Our starting design is an 87-residue minibinder that lays two helices against an acyl carrier protein from Streptomyces. The structures and binding outcomes we discuss all come from computational prediction, not from measurement.

The target: MPHYRAKEDHREMQPMSDCYEALAYQLTHSFSIPRKKITPSATLDDVGLDSLGVVELFLSLQEIWGIPLDEGQVTPSLTIAQTATLIEKQLTAARGDTAP

The starting binder: SRLRRILDLLVRVAEAKGISDATFARYMEIIIEALREASIETEEDRRSAEYMVRFAEKEAKRPSFSPAKKEITLRARDAARELLARN

Here is the predicted structure of the unmutated complex.
Amino acid sequence: MPHYRAKEDHREMQPMSDCYEALAYQLTHSFSIPRKKITPSATLDDVGLDSLGVVELFLSLQEIWGIPLDEGQVTPSLTIAQTATLIEKQLTAARGDTAP
Amino acid sequence: SRLRRILDLLVRVAEAKGISDATFARYMEIIIEALREASIETEEDRRSAEYMVRFAEKEAKRPSFSPAKKEITLRARDAARELLARN
């Protein structure tokens, strides 16, 4: 849930922002992480996920988004921004398959 | 409990689609290490570990599992067996 209203009437023009906010929602609601701890530069271990928690997060993202998070880098040292970028990259790849 | 959580993740990893053998192995290694560090504190823990053994043996026999997936799935079974043996 965004804390602030969209600043203007414009549609969200930040696809990375959508993935970031969806990730933040997942972290708060499924992992009980306080929203204030979720910043772009915080690592997954900064917010309290151990290695099992990162596996759980990535599986949940795949189940929810239907994307293969097959980057090979499953580590608590990823920042939340990096994790959101991984999601966005896979979503973009899935959409791009319609126009080879 | 932690063992219930580990069991749930083992099942979810085994049923995941569209991940590479390398990613599968990475998830399974994390699960195996967690099992090696775990202990059995309750009867629920024991039942979860026992189920992990049976589940991993069944999953390792799936025709869709590559030799690499089969091998690491059997290593997870072994980790669960060792957990039971030391408790």

On the binder's first helix, L9 and V13 meet the target's L52 and L59 respectively, while R5 and R12 form salt bridges with its E56 and E63. On the second, Y27, I30 and A34 cover the target's greasy stretch of L52, V55 and L59, and R26 reaches the backbone of G72.

We compare each variant with the incumbent, the best design so far. Substituted residues are always the binder's, and the partners they touch are the target's.

## Variant 1: positions 23 and 30

We begin with T23→W + I30→L. T23 only grazes L69, D70 and G72, while I30 rests against S51, L52 and V55. The modelled interaction gets much weaker. W23 spreads over F58, L69 through E71 and V74, and L30 trades S51 and L52 for V74. Either could be responsible, but added contact is evidently no guarantee of improvement.

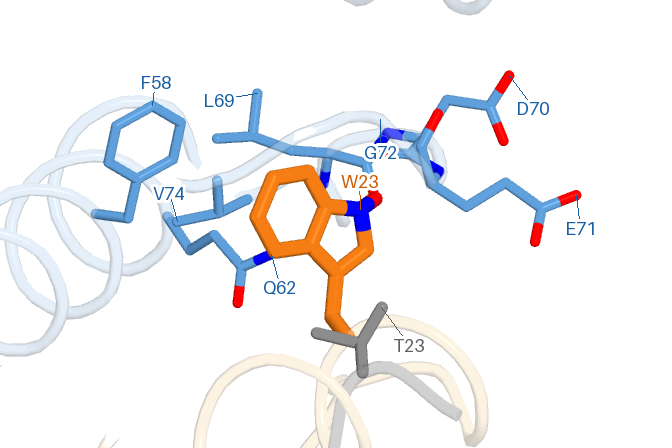
T23→W near the target's F58, L69, D70 and V74, with the old side chain gray, the new one orange and target residues blue. Each close-up shows one of several predicted models, with close polar atoms joined by dashes; the text follows the consensus of the predictions, so the two can differ.

## Variant 2: position 2

R2→Y replaces an arginine that hardly reaches D50 and L52. This is predicted to be beneficial, and the variant becomes the incumbent. Y2 settles against L52, as the binder's R5 and I6 now do too. An aromatic ring probably covers that leucine better than a flexible, charged chain.

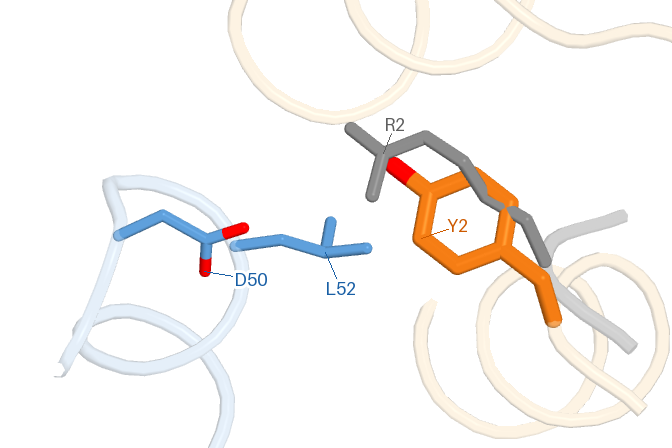
R2→Y beside the target's D50 and L52.

## Variant 3: position 12

Next is R12→W. The arginine lies along L59, hydrogen-bonds to S60 and forms a salt bridge with E63. The swap is predicted to be neutral, so the incumbent stays. Tryptophan contacts all of these plus E56, and hydrogen-bonds to E63. Its broad surface may make up for the lost charge.

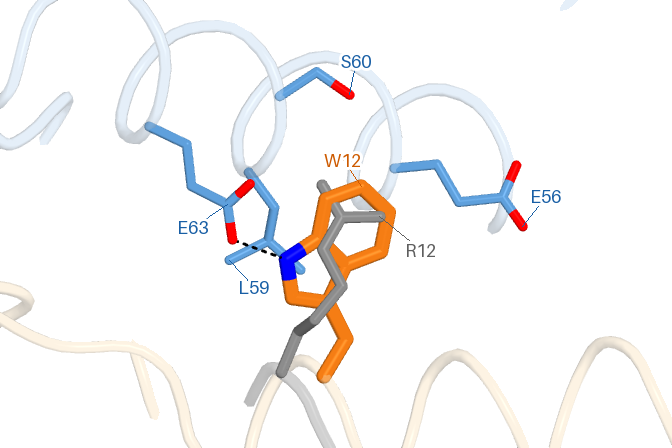
R12→W among the target's E56, L59, S60 and E63.

## Variant 4: positions 30 and 34

I30→K + A34→E puts charges where isoleucine touches S51, L52 and V55 and alanine touches L52. The pair is predicted to be damaging. K30 loses L52, E34 stays against it, and neither finds a salt bridge, although the binder's R26 gains bridges to D70 and E71. Unpaired charge on a hydrophobic patch is a plausible cost.

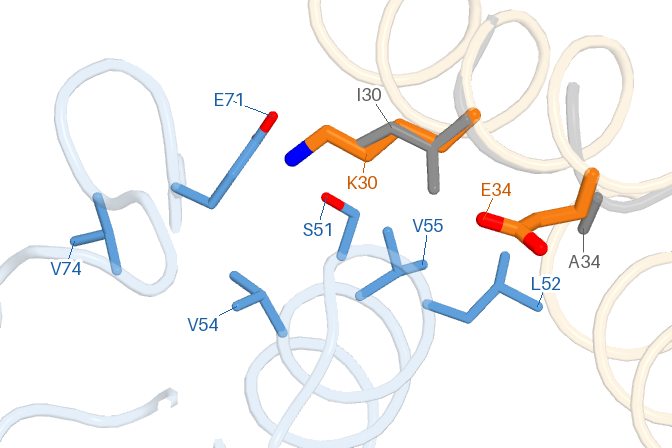
I30→K + A34→E around the target's S51, L52 and V55.

## Variant 5: positions 20 and 27

In S20→P + Y27→S, the loop serine hydrogen-bonds to D70 through both backbone and side chain, and the tyrosine spans V55, L59, L69 and V74. Predicted binding falls sharply. Proline touches P68 and D70 but cannot donate hydrogen bonds, and S27 reaches only V55. Both losses could contribute.

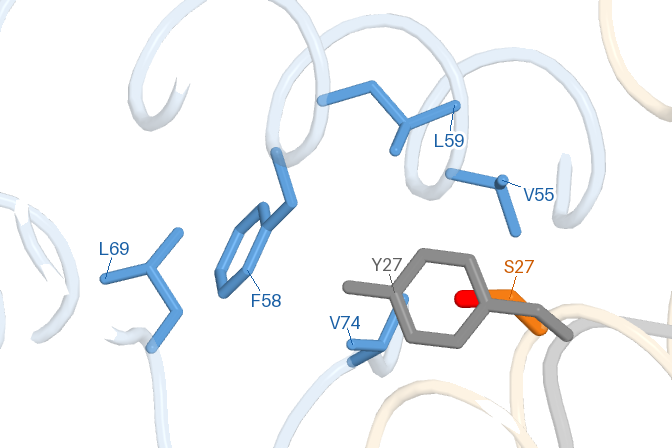
Y27→S facing the target's V55, L59, L69 and V74.

## Variant 6: position 27

Now we take Y27→S alone, removing the same ring from V55, L59, L69 and V74. The modelled interaction gets weaker, though less drastically. Serine again keeps just V55, and the side-chain hydrogen bonds from the binder's S20 and T23 to D70 disappear. A short residue apparently leaves this surface uncovered, and the comparison suggests that the proline added harm of its own.

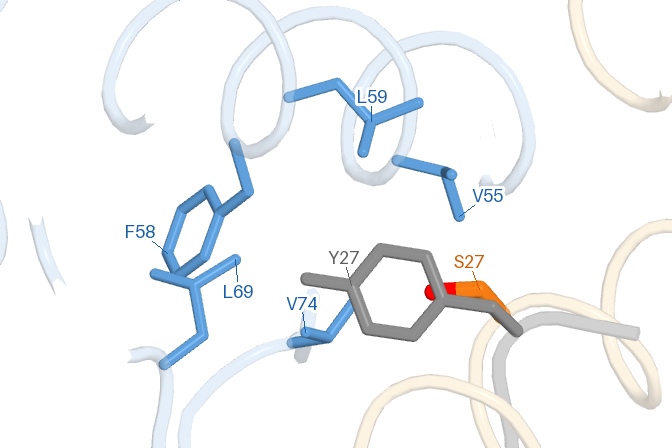
Y27→S with the target's V55, F58, L59, L69 and V74.

## Variant 7: positions 9 and 20

L9→V + S20→H alters a leucine lying against L52 and E56 and the serine bonded to D70. Together they are predicted to be tolerated, with no gain to carry forward. Valine keeps the leucine's partners, and histidine preserves the hydrogen bonds. That conserved chemistry may be why little changes, even though the binder's I6 and A34 leave L52.

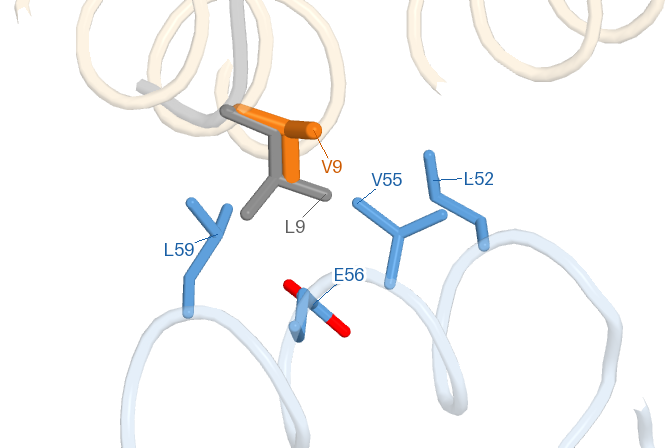
L9→V near the target's L52, V55, E56 and L59.

## Variant 8: position 12

R12→K retains the positive charge of the residue that engages L59, S60 and E63. The prediction is that this is deleterious. Lysine merely brushes L59 and loses both polar partners, and the binder's S20 lets go of D70. Since tryptophan was tolerated, a large, flat group that reaches E63 seems to matter more than charge.

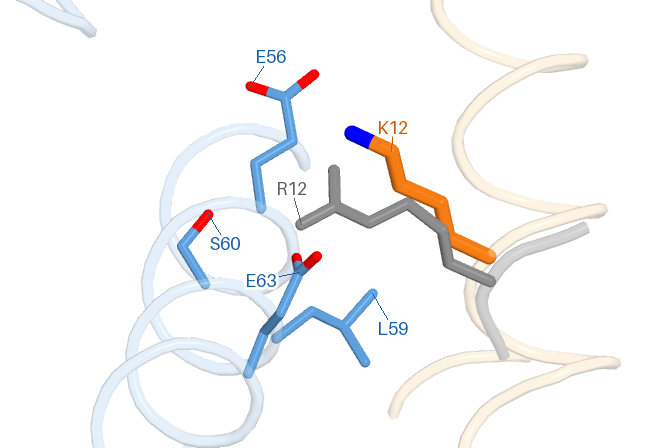
R12→K opposite the target's L59, S60 and E63.

## Variant 9: positions 18 and 19

G18→K + I19→W changes the binder's loop, where glycine skims D70 and isoleucine leans on L69. Here the modelled interaction weakens. K18 adds no firm contact, while W19 moves to L59 and Q62, hydrogen-bonding to the latter. These contacts do not explain the decline, though losing glycine could strain the loop.

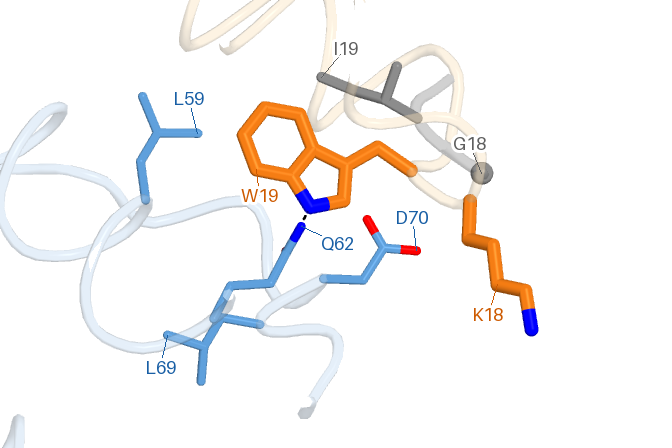
G18→K + I19→W near the target's L59, Q62, L69 and D70.

## Variant 10: positions 13 and 27

With V13→F + Y27→L, we replace a valine touching L59 and the tyrosine across V55, L59, L69 and V74. The combination is predicted to be severely damaging. F13 still meets L59, but L27 gives up L59 and L69, and hydrogen bonds to D70 vanish nearby. Leucine may be too short or phenylalanine too bulky; we cannot separate them.

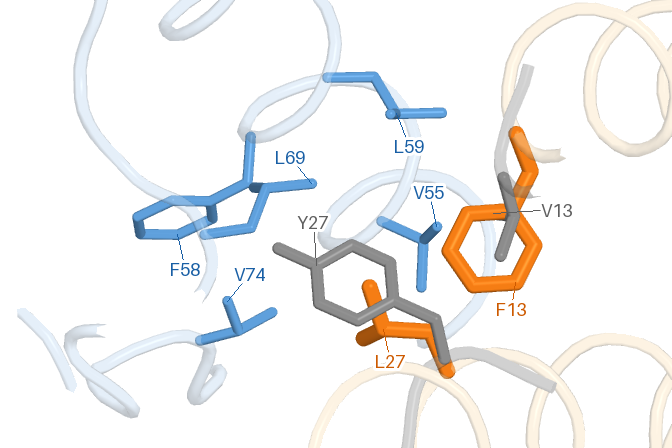
V13→F + Y27→L against the target's V55, L59, L69 and V74.

## Variant 11: positions 19 and 27

I19→Q + Y27→R exchanges the isoleucine on L69 and that same tyrosine for polar residues. The modelled interaction gets stronger, and both substitutions enter the incumbent. Q19 has no lasting contact. R27 keeps V55 and L59, hydrogen-bonds to the L69 backbone and forms a salt bridge with E71, while the binder's R26 takes over from S20 at D70. Arginine's long stem and charged tip likely suit this greasy patch with its acidic rim, although the glutamine may also contribute.

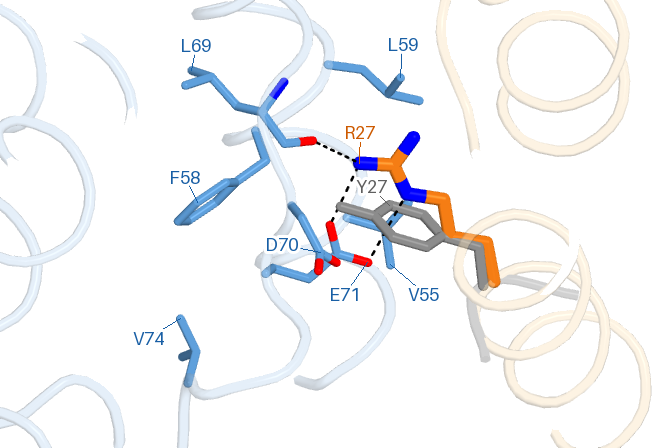
Y27→R with the target's V55, L59, L69 and E71.

## Variant 12: position 34

A34→Y enlarges a small residue in contact with L52. Predicted binding is essentially unchanged, and alanine stays. Y34 touches L52 and hydrogen-bonds to D50, but the binder's Y2 loses L52, so the gain and loss may cancel.

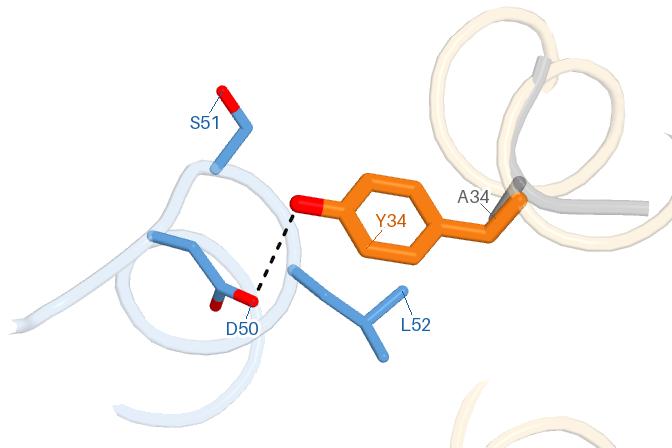
A34→Y beside the target's D50, S51 and L52.

## Variant 13: position 2

Y2→F removes the hydroxyl from the ring resting on L52. This is predicted to be neutral, and we keep the tyrosine. Phenylalanine makes the same contact, which suggests that the ring is what counts.

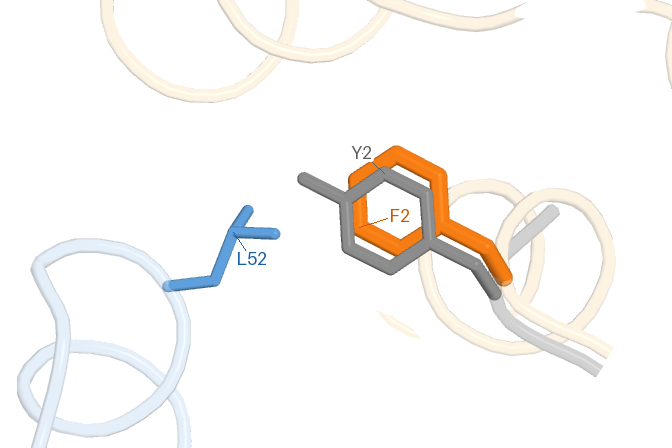
Y2→F next to the target's L52.

## Variant 14: position 9

L9→K targets a leucine that now nestles among L52, V55 and E56. The modelled interaction becomes far weaker. Lysine gains a salt bridge with E56 but loses V55, and the binder's Y2 and A34 come away from L52. The new bridge probably cannot repay disturbing the hydrophobic cluster with a charge.

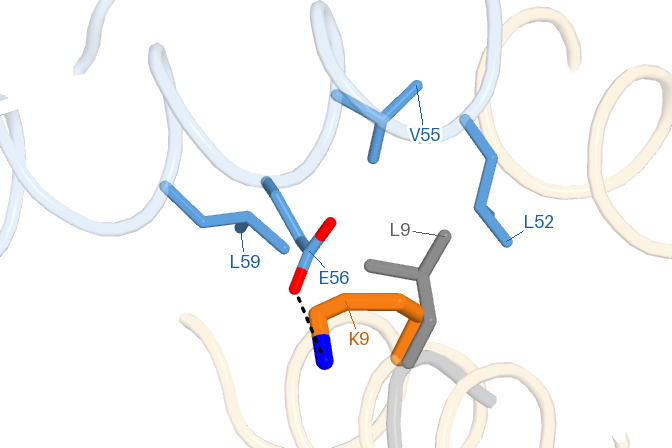
L9→K among the target's L52, V55, E56 and L59.

## Variant 15: positions 5 and 26

R5→K + R26→A removes two arginines. R5 bridges to D50 and E56 while touching L52, and R26 bridges to D70 while touching G72. The change is predicted to be deleterious. K5 retains only the E56 bridge, and A26 has no persistent partner. Thinner pairing with the target's acids is the likely cost, though each position's share is unknown.

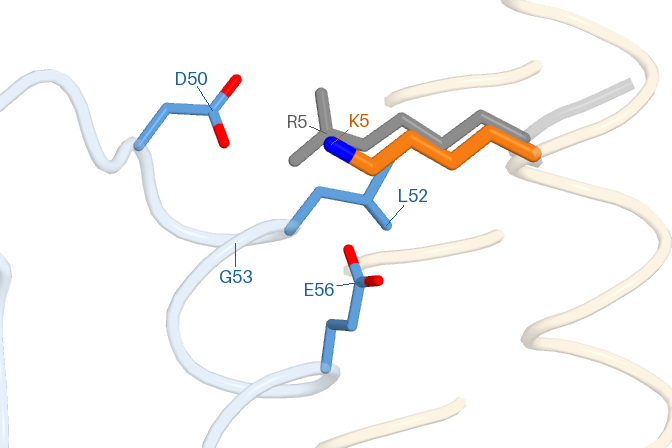
R5→K near the target's D50, L52 and E56.

## Variant 16: positions 9 and 27

L9→I + R27→K makes conservative swaps at the leucine on L52, V55 and E56 and the arginine engaging V55, L59, L69 and E71. Predicted binding drops steeply. I9 loses V55, while K27 keeps the E71 bridge but loses L59 and the L69 backbone bond. Valine was tolerated at position 9 in an earlier pair, which casts suspicion on the lysine without isolating it.

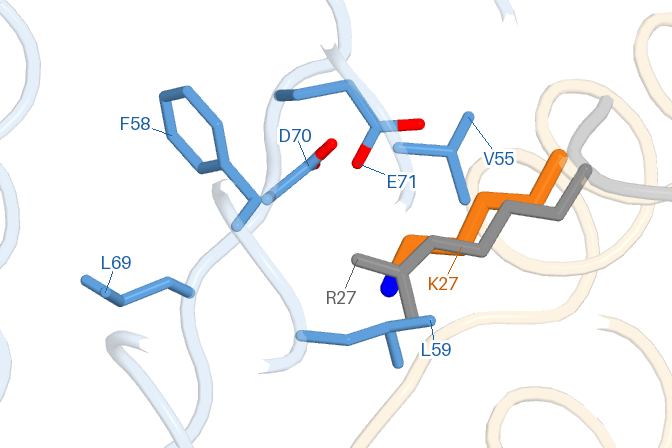
R27→K facing the target's V55, L59, L69 and E71.

## Variant 17: position 17

K17→Y changes a loop residue whose backbone hydrogen-bonds to Q62. It is predicted to be tolerated, leaving the incumbent in place. Tyrosine keeps that bond, touches Q62, G66 and P68, and hydrogen-bonds to the backbones of G66 and I67. Why these additions bring no benefit is unclear.

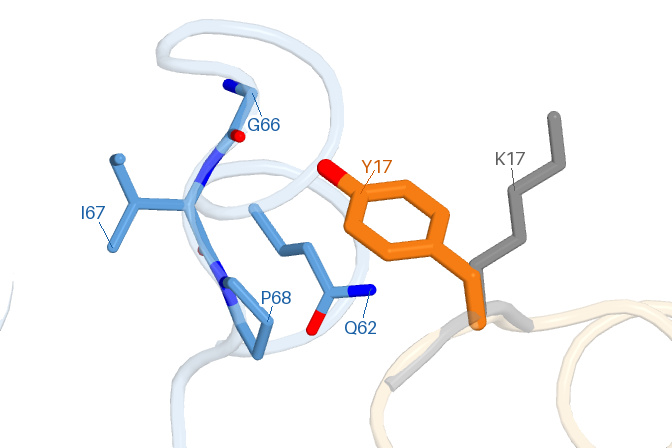
K17→Y by the target's Q62, G66, I67 and P68.

## What this target wants

The best design is variant 11, carrying R2→Y + I19→Q + Y27→R. Its predicted binding is far stronger than that of the start, and its interface is modelled with confidence.

The final binder: SYLRRILDLLVRVAEAKGQSDATFARRMEIIIEALREASIETEEDRRSAEYMVRFAEKEAKRPSFSPAKKEITLRARDAARELLARN

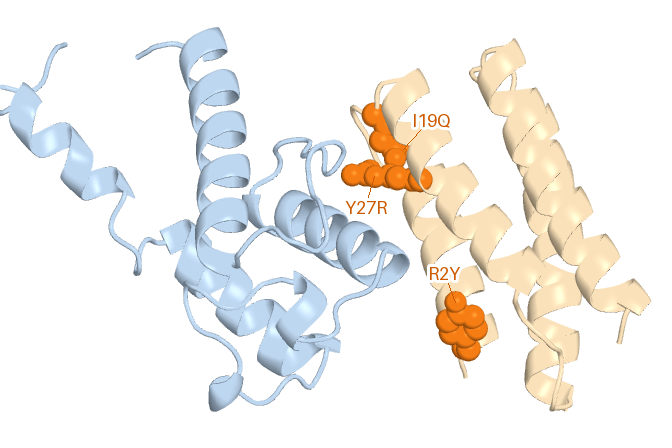
The final complex, with the target pale blue, the binder pale orange and side chains that differ from the start as orange spheres.

The predictions favor hydrophobic cover for the target's L52, V55 and L59. On the binder, that means an aromatic ring at position 2, a nonpolar residue such as leucine at 9, isoleucine at 30, and alanine or tyrosine at 34. Position 27 does best with a side chain that reaches both L59 and L69, as tyrosine does and as arginine does while also pairing with E71.

Around that patch, the predictions favor arginines facing the target's acids: R5 toward D50 and E56, R26 toward D70, and R12 toward E63, where tryptophan also serves. They argue against shortening position 27, putting charge at 9 or at 30 and 34 together, and treating lysine as a stand-in for arginine. Extra bulk at the edges, in positions 17, 19 and 23, makes new contacts but brings no predicted gain in these variants.